# Mutating a nanobody against acyl carrier protein

The target, acyl carrier protein from a Gammaproteobacteria bacterium: MSQQIEDYIVTHIAERRGIAEGEVDRQADMFENGYIDSLAVFNMILLLEERFGVRLTEQTLVDPSIYTVHGLAATIGRQIAGT

The starting nanobody: QVQLVESGGGLVQAGGSLRLSCAASGYSISNFVMGWYRQAPGKERELVAGINDYGDRTYYADSVKGRFTISRDNAKNTVYLQMNSLKPEDTAVYYCAAERAQRGSKTYWGQGTQVTVSS

Predicted starting complex, target first:
Amino acid sequence: MSQQIEDYIVTHIAERRGIAEGEVDRQADMFENGYIDSLAVFNMILLLEERFGVRLTEQTLVDPSIYTVHGLAATIGRQIAGT
Amino acid sequence: QVQLVESGGGLVQAGGSLRLSCAASGYSISNFVMGWYRQAPGKERELVAGINDYGDRTYYADSVKGRFTISRDNAKNTVYLQMNSLKPEDTAVYYCAAERAQRGSKTYWGQGTQVTVSS
């Protein structure tokens, strides 16, 4: 589940940036690496909610763990599992 | 290509209100997430408000929560920013921005409109 979510985010960034999926660092901070900006984050969160059937709370969205591809995917995966 | 044109900026006293408009052309904004950014001289551009394509989800920066309201009218292809209780620190060029609500989308920018809040 988390890898499927991770792969979706990677594809989104790669298509947005015009780079190969292997060039996306899943552990790097997406903002500091220029992968995404604030409106793009808002849009991406909405896309993920629709794609994976979740609703992210404000509490989740302020958690710094979501700043990486890996961390965001793990957070969504936990919500799907109900943990 | 979507084209975005902002209007409604100007000079206003602190405590006052302004309503910004962003008229879109080229494409319907019904498939777009819309946002308002601002940039003061010498500072980085910051997102102050965002709204999803359906209009039922919004985002606000902490500095503007309770004072600013983003809205959209898809029939008029227009997005608004209602700015109340304005402060001198709200002085900036305000930019409309749009992204398609789809994977891999890029950001489209307007030219900006100046808002100046005097004390």

The site is largely helical. The target's hydrophobic Leu39, Phe42, Leu46 and Leu47 lie around polar Asn43, with charged Glu15, Arg16, Asp37, Glu49 and Glu50 nearby. The binder meets it with framework residues and three variable loops, CDR1 to CDR3. Numbering is sequential along each chain, not by an antibody scheme.

All structures and binding effects here are computed estimates that experiments would need to confirm. Each variant is made from, and compared with, the current lead, initially the starting nanobody.

## Methionine 34 to histidine, glutamine 102 to arginine, serine 105 to lysine

Are these mutations a gain, a loss or a wash? A predicted gain, and the variant becomes the current lead.

In CDR3, Gln102 only grazes the target, whereas Arg102 lies against target Leu46, Leu47 and Glu50 and hydrogen-bonds to Asn43 through its backbone. Lys105 trades serine's hydrogen bonds to target Arg16 and Asn43 for a salt bridge with Glu15. Long, positive side chains plausibly suit these acidic edges. In CDR1, position 34 remains peripheral.

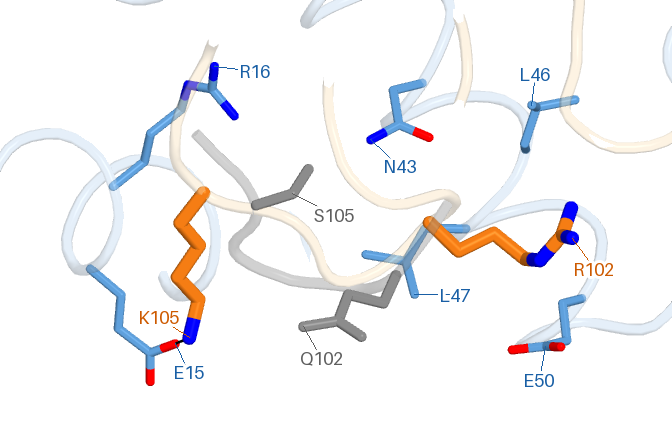
Glutamine 102 to arginine and serine 105 to lysine near target Glu15 and Glu50, with old side chains in gray overlaid on the new pose, new ones in orange and target residues in blue. Dashes in these pictures mark polar contacts in a single prediction; the description keeps to bonds found in a majority of the models.

## Arginine 102 to valine, lysine 105 to serine

How should this CDR3 pair affect binding? It is likely to impair it greatly.

Short Val102 hardly reaches the target, losing arginine's packing. Ser105 recovers its hydrogen bonds but gives up the bridge to target Glu15. His34 is still present, suggesting that the earlier gain depends on the CDR3 mutations.

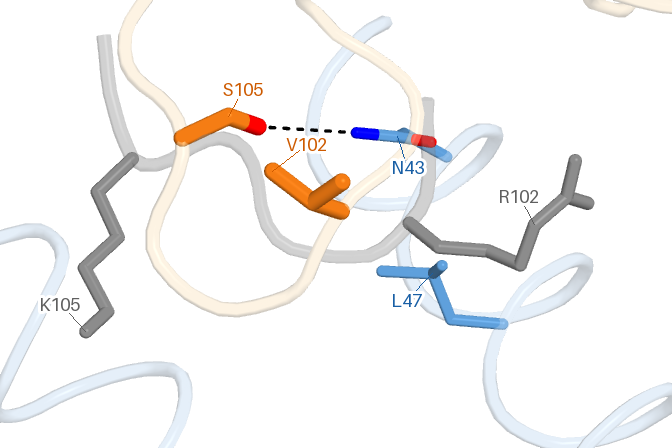
Arginine 102 to valine and lysine 105 to serine, overlaid in the new pose, with target Asn43 and Leu47.

## Asparagine 52 to leucine, arginine 57 to tryptophan, glycine 104 to threonine

Would these mutations leave binding unaffected? No, predicted binding drops sharply.

In CDR2, Arg57 forms a salt bridge with target Glu49 and a hydrogen bond to the Leu56 backbone. Tryptophan loses both and rests on target Phe42 and Leu61. Position 52 shifts from target Phe42 to Leu46, while Thr104 in CDR3 adds contact with Asn43 and Met44. The new packing apparently cannot replace arginine's polar bonds.

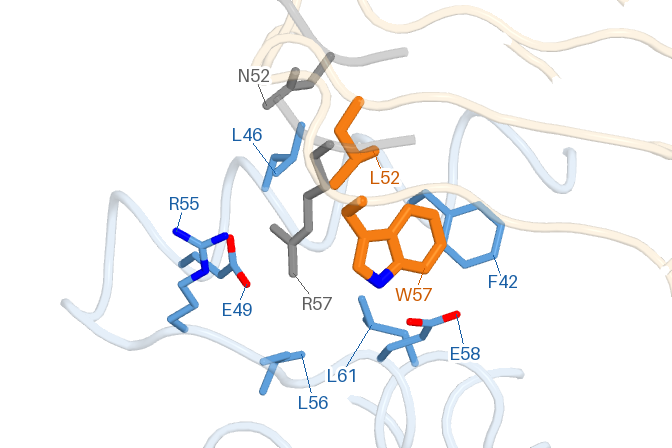
Arginine 57 to tryptophan and asparagine 52 to leucine, with target Phe42, Leu46 and Glu49.

## Glycine 50 to arginine, alanine 101 to proline, arginine 102 to tyrosine

Does this variant gain, lose or break even? It loses heavily in the prediction and has no reliable placement on the target.

Tyr102 removes the positive charge near target Glu50, proline restricts the CDR3 backbone, and Arg50 may crowd CDR2 against target Phe42. Without a dependable structure, these remain guesses.

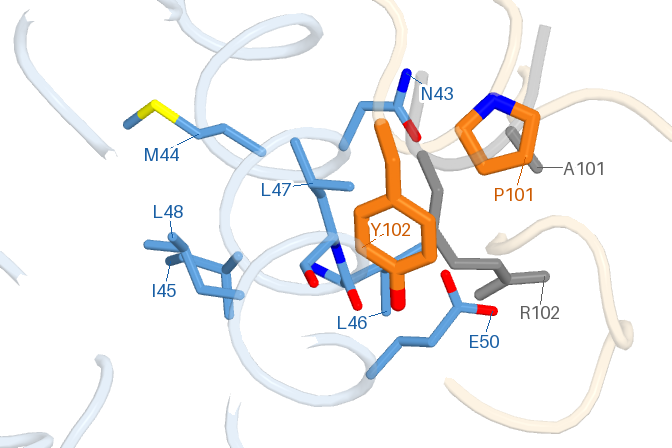
Arginine 102 to tyrosine and alanine 101 to proline, laid onto the earlier pose near target Asn43, Leu47 and Glu50.

## Arginine 103 to proline, glycine 104 to threonine, lysine 105 to serine

What is expected of three consecutive CDR3 mutations? Binding is likely much weaker than the current lead's.

Pro103 loses a salt bridge to target Glu50, and Ser105 loses one to Glu15. Thr104 gains packing against target His12, Glu15 and Arg16, but that seems poor compensation for removing positive charges beside acidic residues.

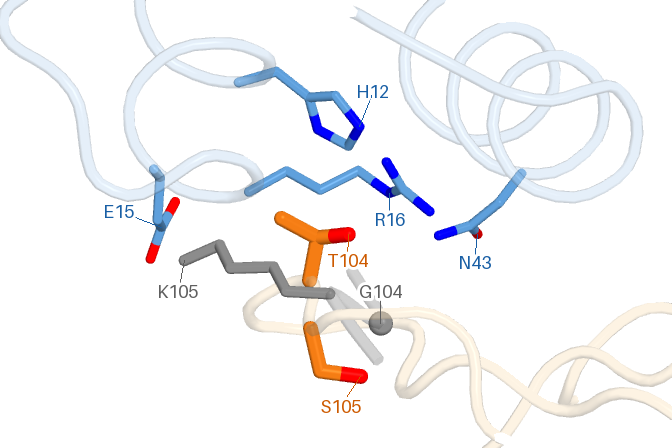
Glycine 104 to threonine and lysine 105 to serine, with target His12, Glu15 and Arg16.

## Tyrosine 59 to isoleucine, glutamate 99 to aspartate

Is binding indifferent to this pair? No, it is predicted to rise, making this the current lead.

Ile59 in CDR2 still contacts target Phe42. Asp99 in CDR3 keeps glutamate's salt bridge to target Arg16 and hydrogen bond to Asn43. New hydrogen bonds appear elsewhere, from binder Tyr37 to the target's Ser38 backbone and from binder Thr107 to target Asp37. An acid shorter by one carbon may let this region sit closer.

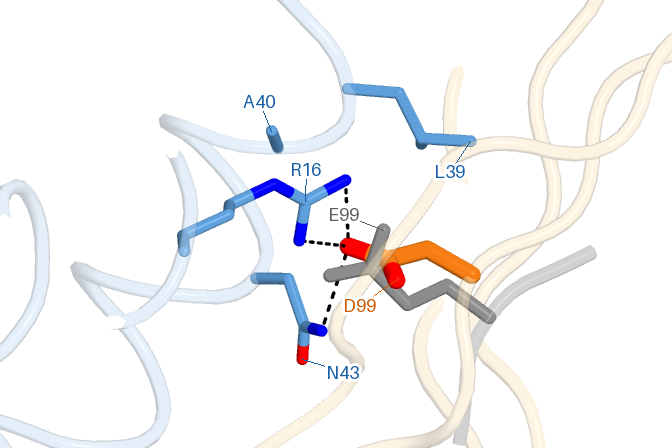
Glutamate 99 to aspartate, with target Arg16 and Asn43.

## Aspartate 99 to isoleucine, arginine 102 to tyrosine, threonine 107 to isoleucine

Gain, loss or wash for this CDR3 trio? A large computed loss, with no trustworthy bound structure.

Isoleucine cannot reproduce Asp99's salt bridge to target Arg16, or Thr107's hydrogen bonds to Arg16 and Asp37. Nor can tyrosine supply the bridge that Arg102 now makes to target Glu50. Those charged target residues probably need polar partners.

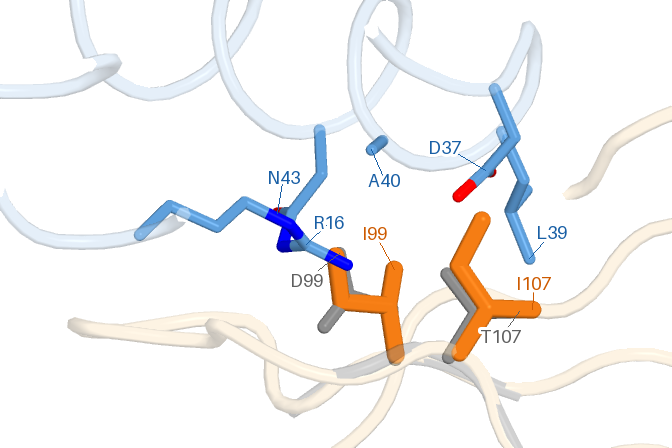
Aspartate 99 and threonine 107, each to isoleucine, laid onto the earlier pose near target Arg16 and Asp37.

## Glycine 50 to leucine, isoleucine 59 to threonine, threonine 107 to valine

How does this variant compare with the current lead? Its expected binding is far poorer.

Valine resembles threonine in shape but lacks the hydroxyl, so position 107 exchanges hydrogen bonds to target Arg16 and Asp37 for contact with Leu39. Binder Tyr37 also loses its bond to Asp37. In CDR2, Leu50 meets target Leu39 and Phe42, while Thr59 nearly loses Phe42. Either region could account for the drop.

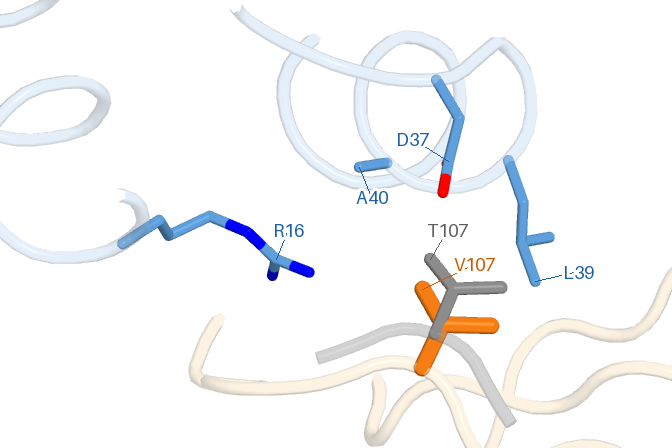
Threonine 107 to valine, with target Arg16, Asp37 and Leu39.

## Histidine 34 to threonine, isoleucine 59 to tyrosine, arginine 103 to proline

Does binding stay the same with one mutation in each loop? No, modelled binding drops.

Position 34 stays marginal, and Tyr59 keeps contact with target Phe42. Pro103 loses arginine's hydrogen bond to target Tyr8, and its neighbours Arg102 and Gly104 lose backbone bonds with target Asn43 and Arg16. Distortion of CDR3 by proline is a reasonable suspect.

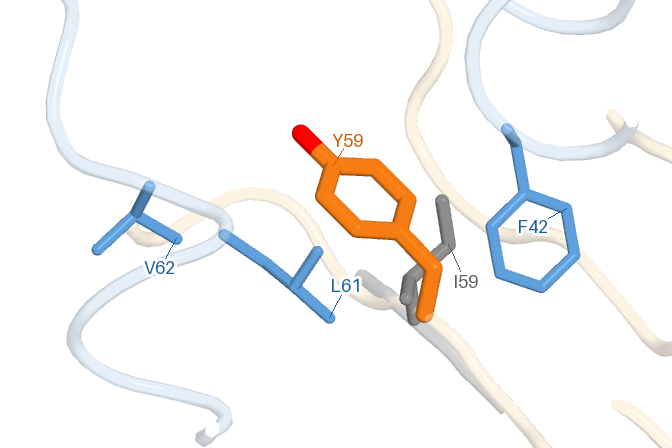
Isoleucine 59 to tyrosine, with target Phe42, Leu61 and Val62.

## Aspartate 99 to glutamate, arginine 102 to glutamine

Is restoring these starting residues a gain, a loss or a wash? A large predicted loss.

Gln102 still lies against target Leu47, but offers Glu50 a hydrogen bond in place of a salt bridge. Glu99 keeps its polar partners, yet the bonds from binder Tyr37 to target Ser38 and from Thr107 to target Asp37 disappear. Both charge at 102 and length at 99 may matter.

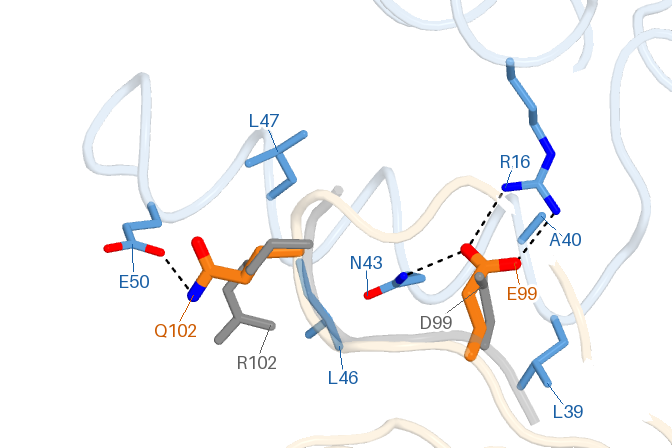
Arginine 102 to glutamine and aspartate 99 to glutamate, with target Arg16, Asn43 and Glu50.

## Glycine 35 to glutamine, arginine 102 to tryptophan, arginine 103 to tyrosine

What binding outcome is expected here? Severe impairment, with no convincing bound arrangement.

Aromatic rings replace two positive CDR3 side chains, including the partner of target Glu50. Gln35 adds bulk in CDR1 near target Leu39. Lost charge pairing or crowding could be responsible.

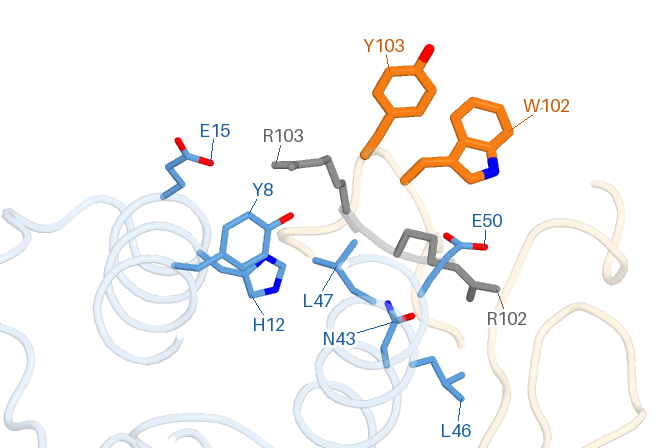
Arginine 102 to tryptophan and arginine 103 to tyrosine, laid onto the earlier pose near target Tyr8, Leu47 and Glu50.

## Alanine 97 to proline, alanine 98 to phenylalanine, arginine 100 to isoleucine

Can the start of CDR3 take these mutations without effect? No, predicted binding falls steeply, and the binder's position becomes uncertain.

Both alanines merely brush target Leu39, and Arg100 bonds to target Asn43 through its backbone, so side-chain contacts explain little. Proline and bulky phenylalanine may disturb the loop's base.

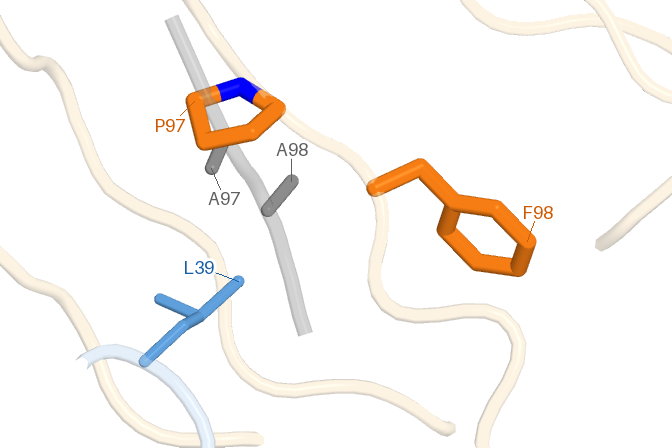
Alanine 97 to proline and alanine 98 to phenylalanine, with target Leu39.

## Valine 33 to isoleucine, histidine 34 to asparagine, arginine 57 to leucine

Do these CDR1 and CDR2 mutations help, hurt or neither? They are predicted to hurt badly, leaving no credible complex.

Leucine cannot form Arg57's salt bridge to target Glu49 or offer a side-chain hydrogen bond to Leu56, echoing the tryptophan variant. Ile33 also enlarges a residue already against target Leu39 and Asn43. His34 has little contact to lose.

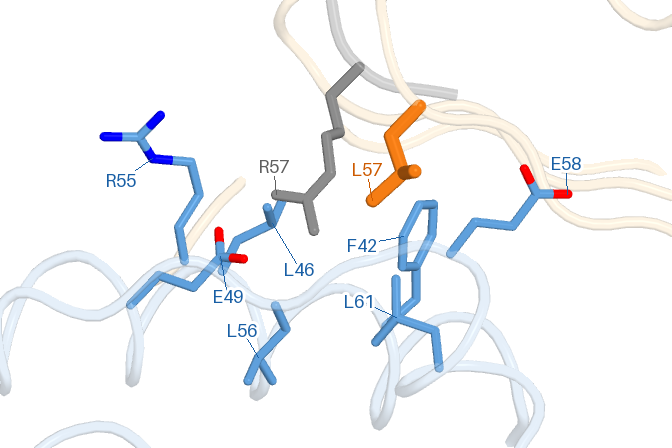
Arginine 57 to leucine, with target Glu49, Arg55 and Leu56.

## Aspartate 53 to glutamate, isoleucine 59 to tyrosine, lysine 106 to threonine

Where should this variant stand against the current lead? Its binding is likely improved, and it becomes the current lead.

Tyr59 spans target Phe42 and Leu61, where isoleucine meets only Phe42. Binder Arg57 and Asp62 gain contact with target Leu46 and Val62, respectively. Position 53 in CDR2 makes no lasting contact, and 106 in CDR3 only skims target Arg16. The broader ring may help, though tyrosine also appears in an earlier losing variant and is never tested alone.

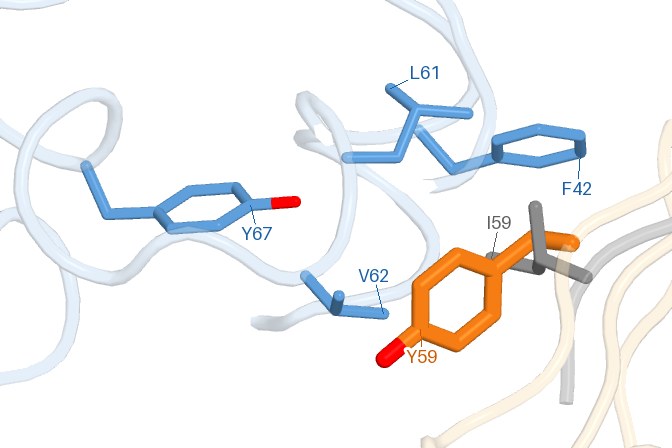
Isoleucine 59 to tyrosine, with target Phe42, Leu61, Val62 and Tyr67.

## Tyrosine 59 to aspartate, alanine 98 to leucine, aspartate 99 to glutamate

Is it true that these mutations make no difference? No, computed binding is far weaker, and no dependable pose emerges.

Asp59 would put a charge where a ring covers hydrophobic target Phe42 and Leu61. Larger residues at 98 and 99 may also upset the fit near target Leu39.

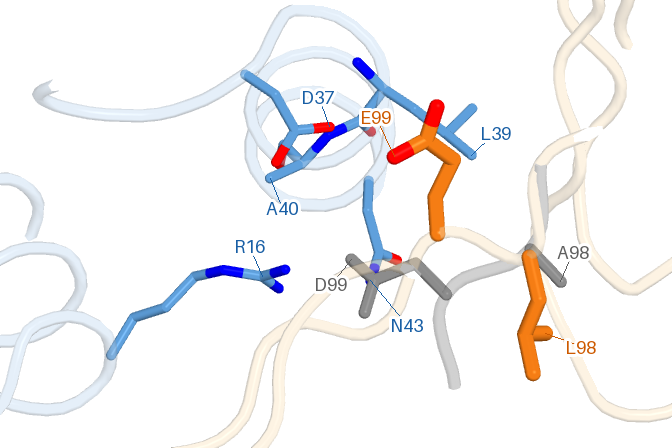
Aspartate 99 to glutamate and alanine 98 to leucine, laid onto the earlier pose near target Arg16 and Leu39.

## Aspartate 56 to leucine, arginine 57 to tyrosine, tyrosine 59 to aspartate

Gain, loss or wash for these CDR2 mutations? A large predicted loss, with the bound geometry unresolved.

Asp56 scarcely meets target Arg55, so the other mutations are likelier causes. Tyr57 cannot pair charges with target Glu49, and Asp59 removes the ring covering target Phe42 and Leu61.

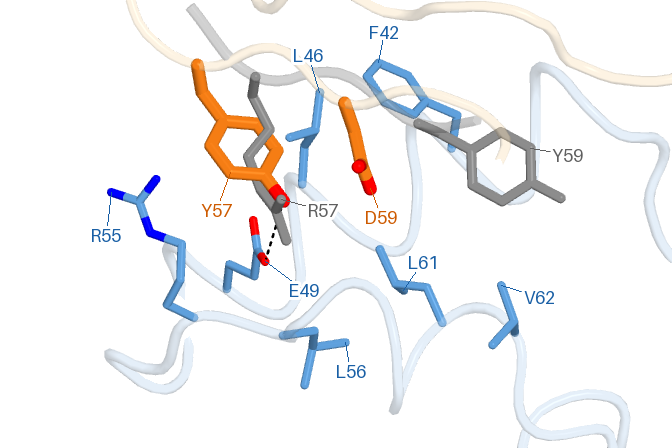
Arginine 57 to tyrosine and tyrosine 59 to aspartate, with target Phe42, Glu49 and Leu61.

## Histidine 34 to threonine, aspartate 99 to glutamate, lysine 105 to serine

What is the forecast for this combination? Binding is likely much impaired.

Glu99 keeps its bonds to target Arg16 and Asn43 but shifts its packing from Leu39 to Ala40. Binder Tyr37 again loses its bond to target Ser38, and Tyr59 loses target Leu61. Position 34 remains peripheral, and Ser105 rests on target Arg16 in place of a lysine now making little contact. Glutamate's extra length is again a plausible cause.

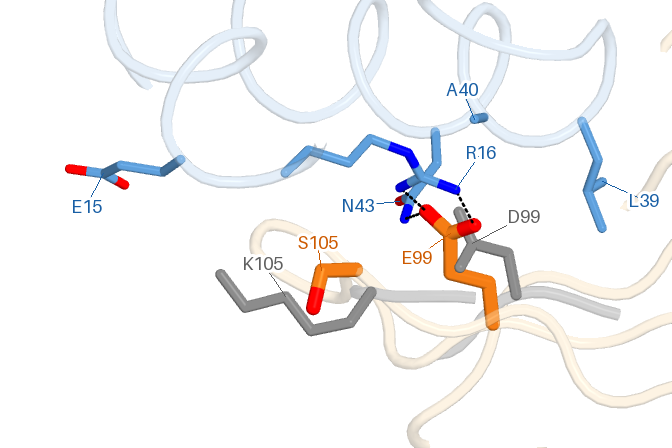
Aspartate 99 to glutamate and lysine 105 to serine, with target Glu15, Arg16 and Ala40.

## What this target wants from a binder

The best design overall, predicted to bind far better than the start: QVQLVESGGGLVQAGGSLRLSCAASGYSISNFVHGWYRQAPGKERELVAGINEYGDRTYYADSVKGRFTISRDNAKNTVYLQMNSLKPEDTAVYYCAADRARRGKTTYWGQGTQVTVSS

It carries forward His34, Glu53, Asp99, Arg102, Lys105 and Thr106, with position 59 back at tyrosine.

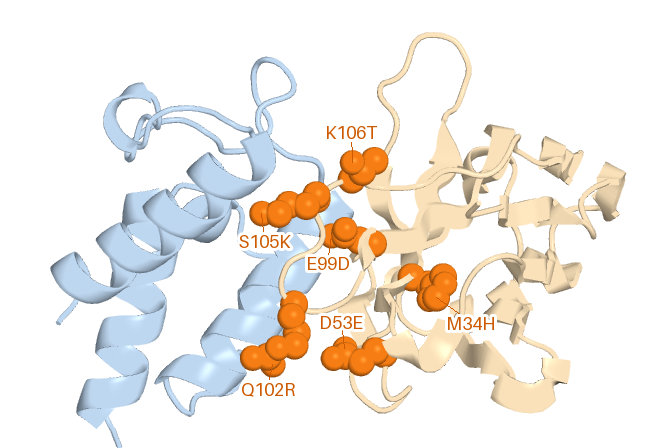
The final complex, with the target pale blue, the binder pale orange and side chains that differ from the start as orange spheres.

Because mutations come in groups, individual roles are inferred. The predictions favor long, positive side chains at the acidic edges: binder Arg57 for target Glu49, Arg102 for Glu50, and Arg103 or Lys105 near Glu15. Around target Arg16, Asp37, Ser38 and Asn43, they favor a short acid at binder position 99 and hydroxyls on Thr107 and Tyr37, although Tyr37 is never varied. Target Phe42 suits a hydrophobic or aromatic partner at 59, with tyrosine also reaching Leu61.

The predictions disfavor uncharged replacements at binder positions 57 and 102, hydrophobic ones at 99 and 107, and small polar or acidic ones at 59. They also argue against proline in CDR3 and added bulk at Gly35, Gly50 or Ala98. On this surface, extra packing is not expected to repay the loss of salt bridges and hydrogen bonds.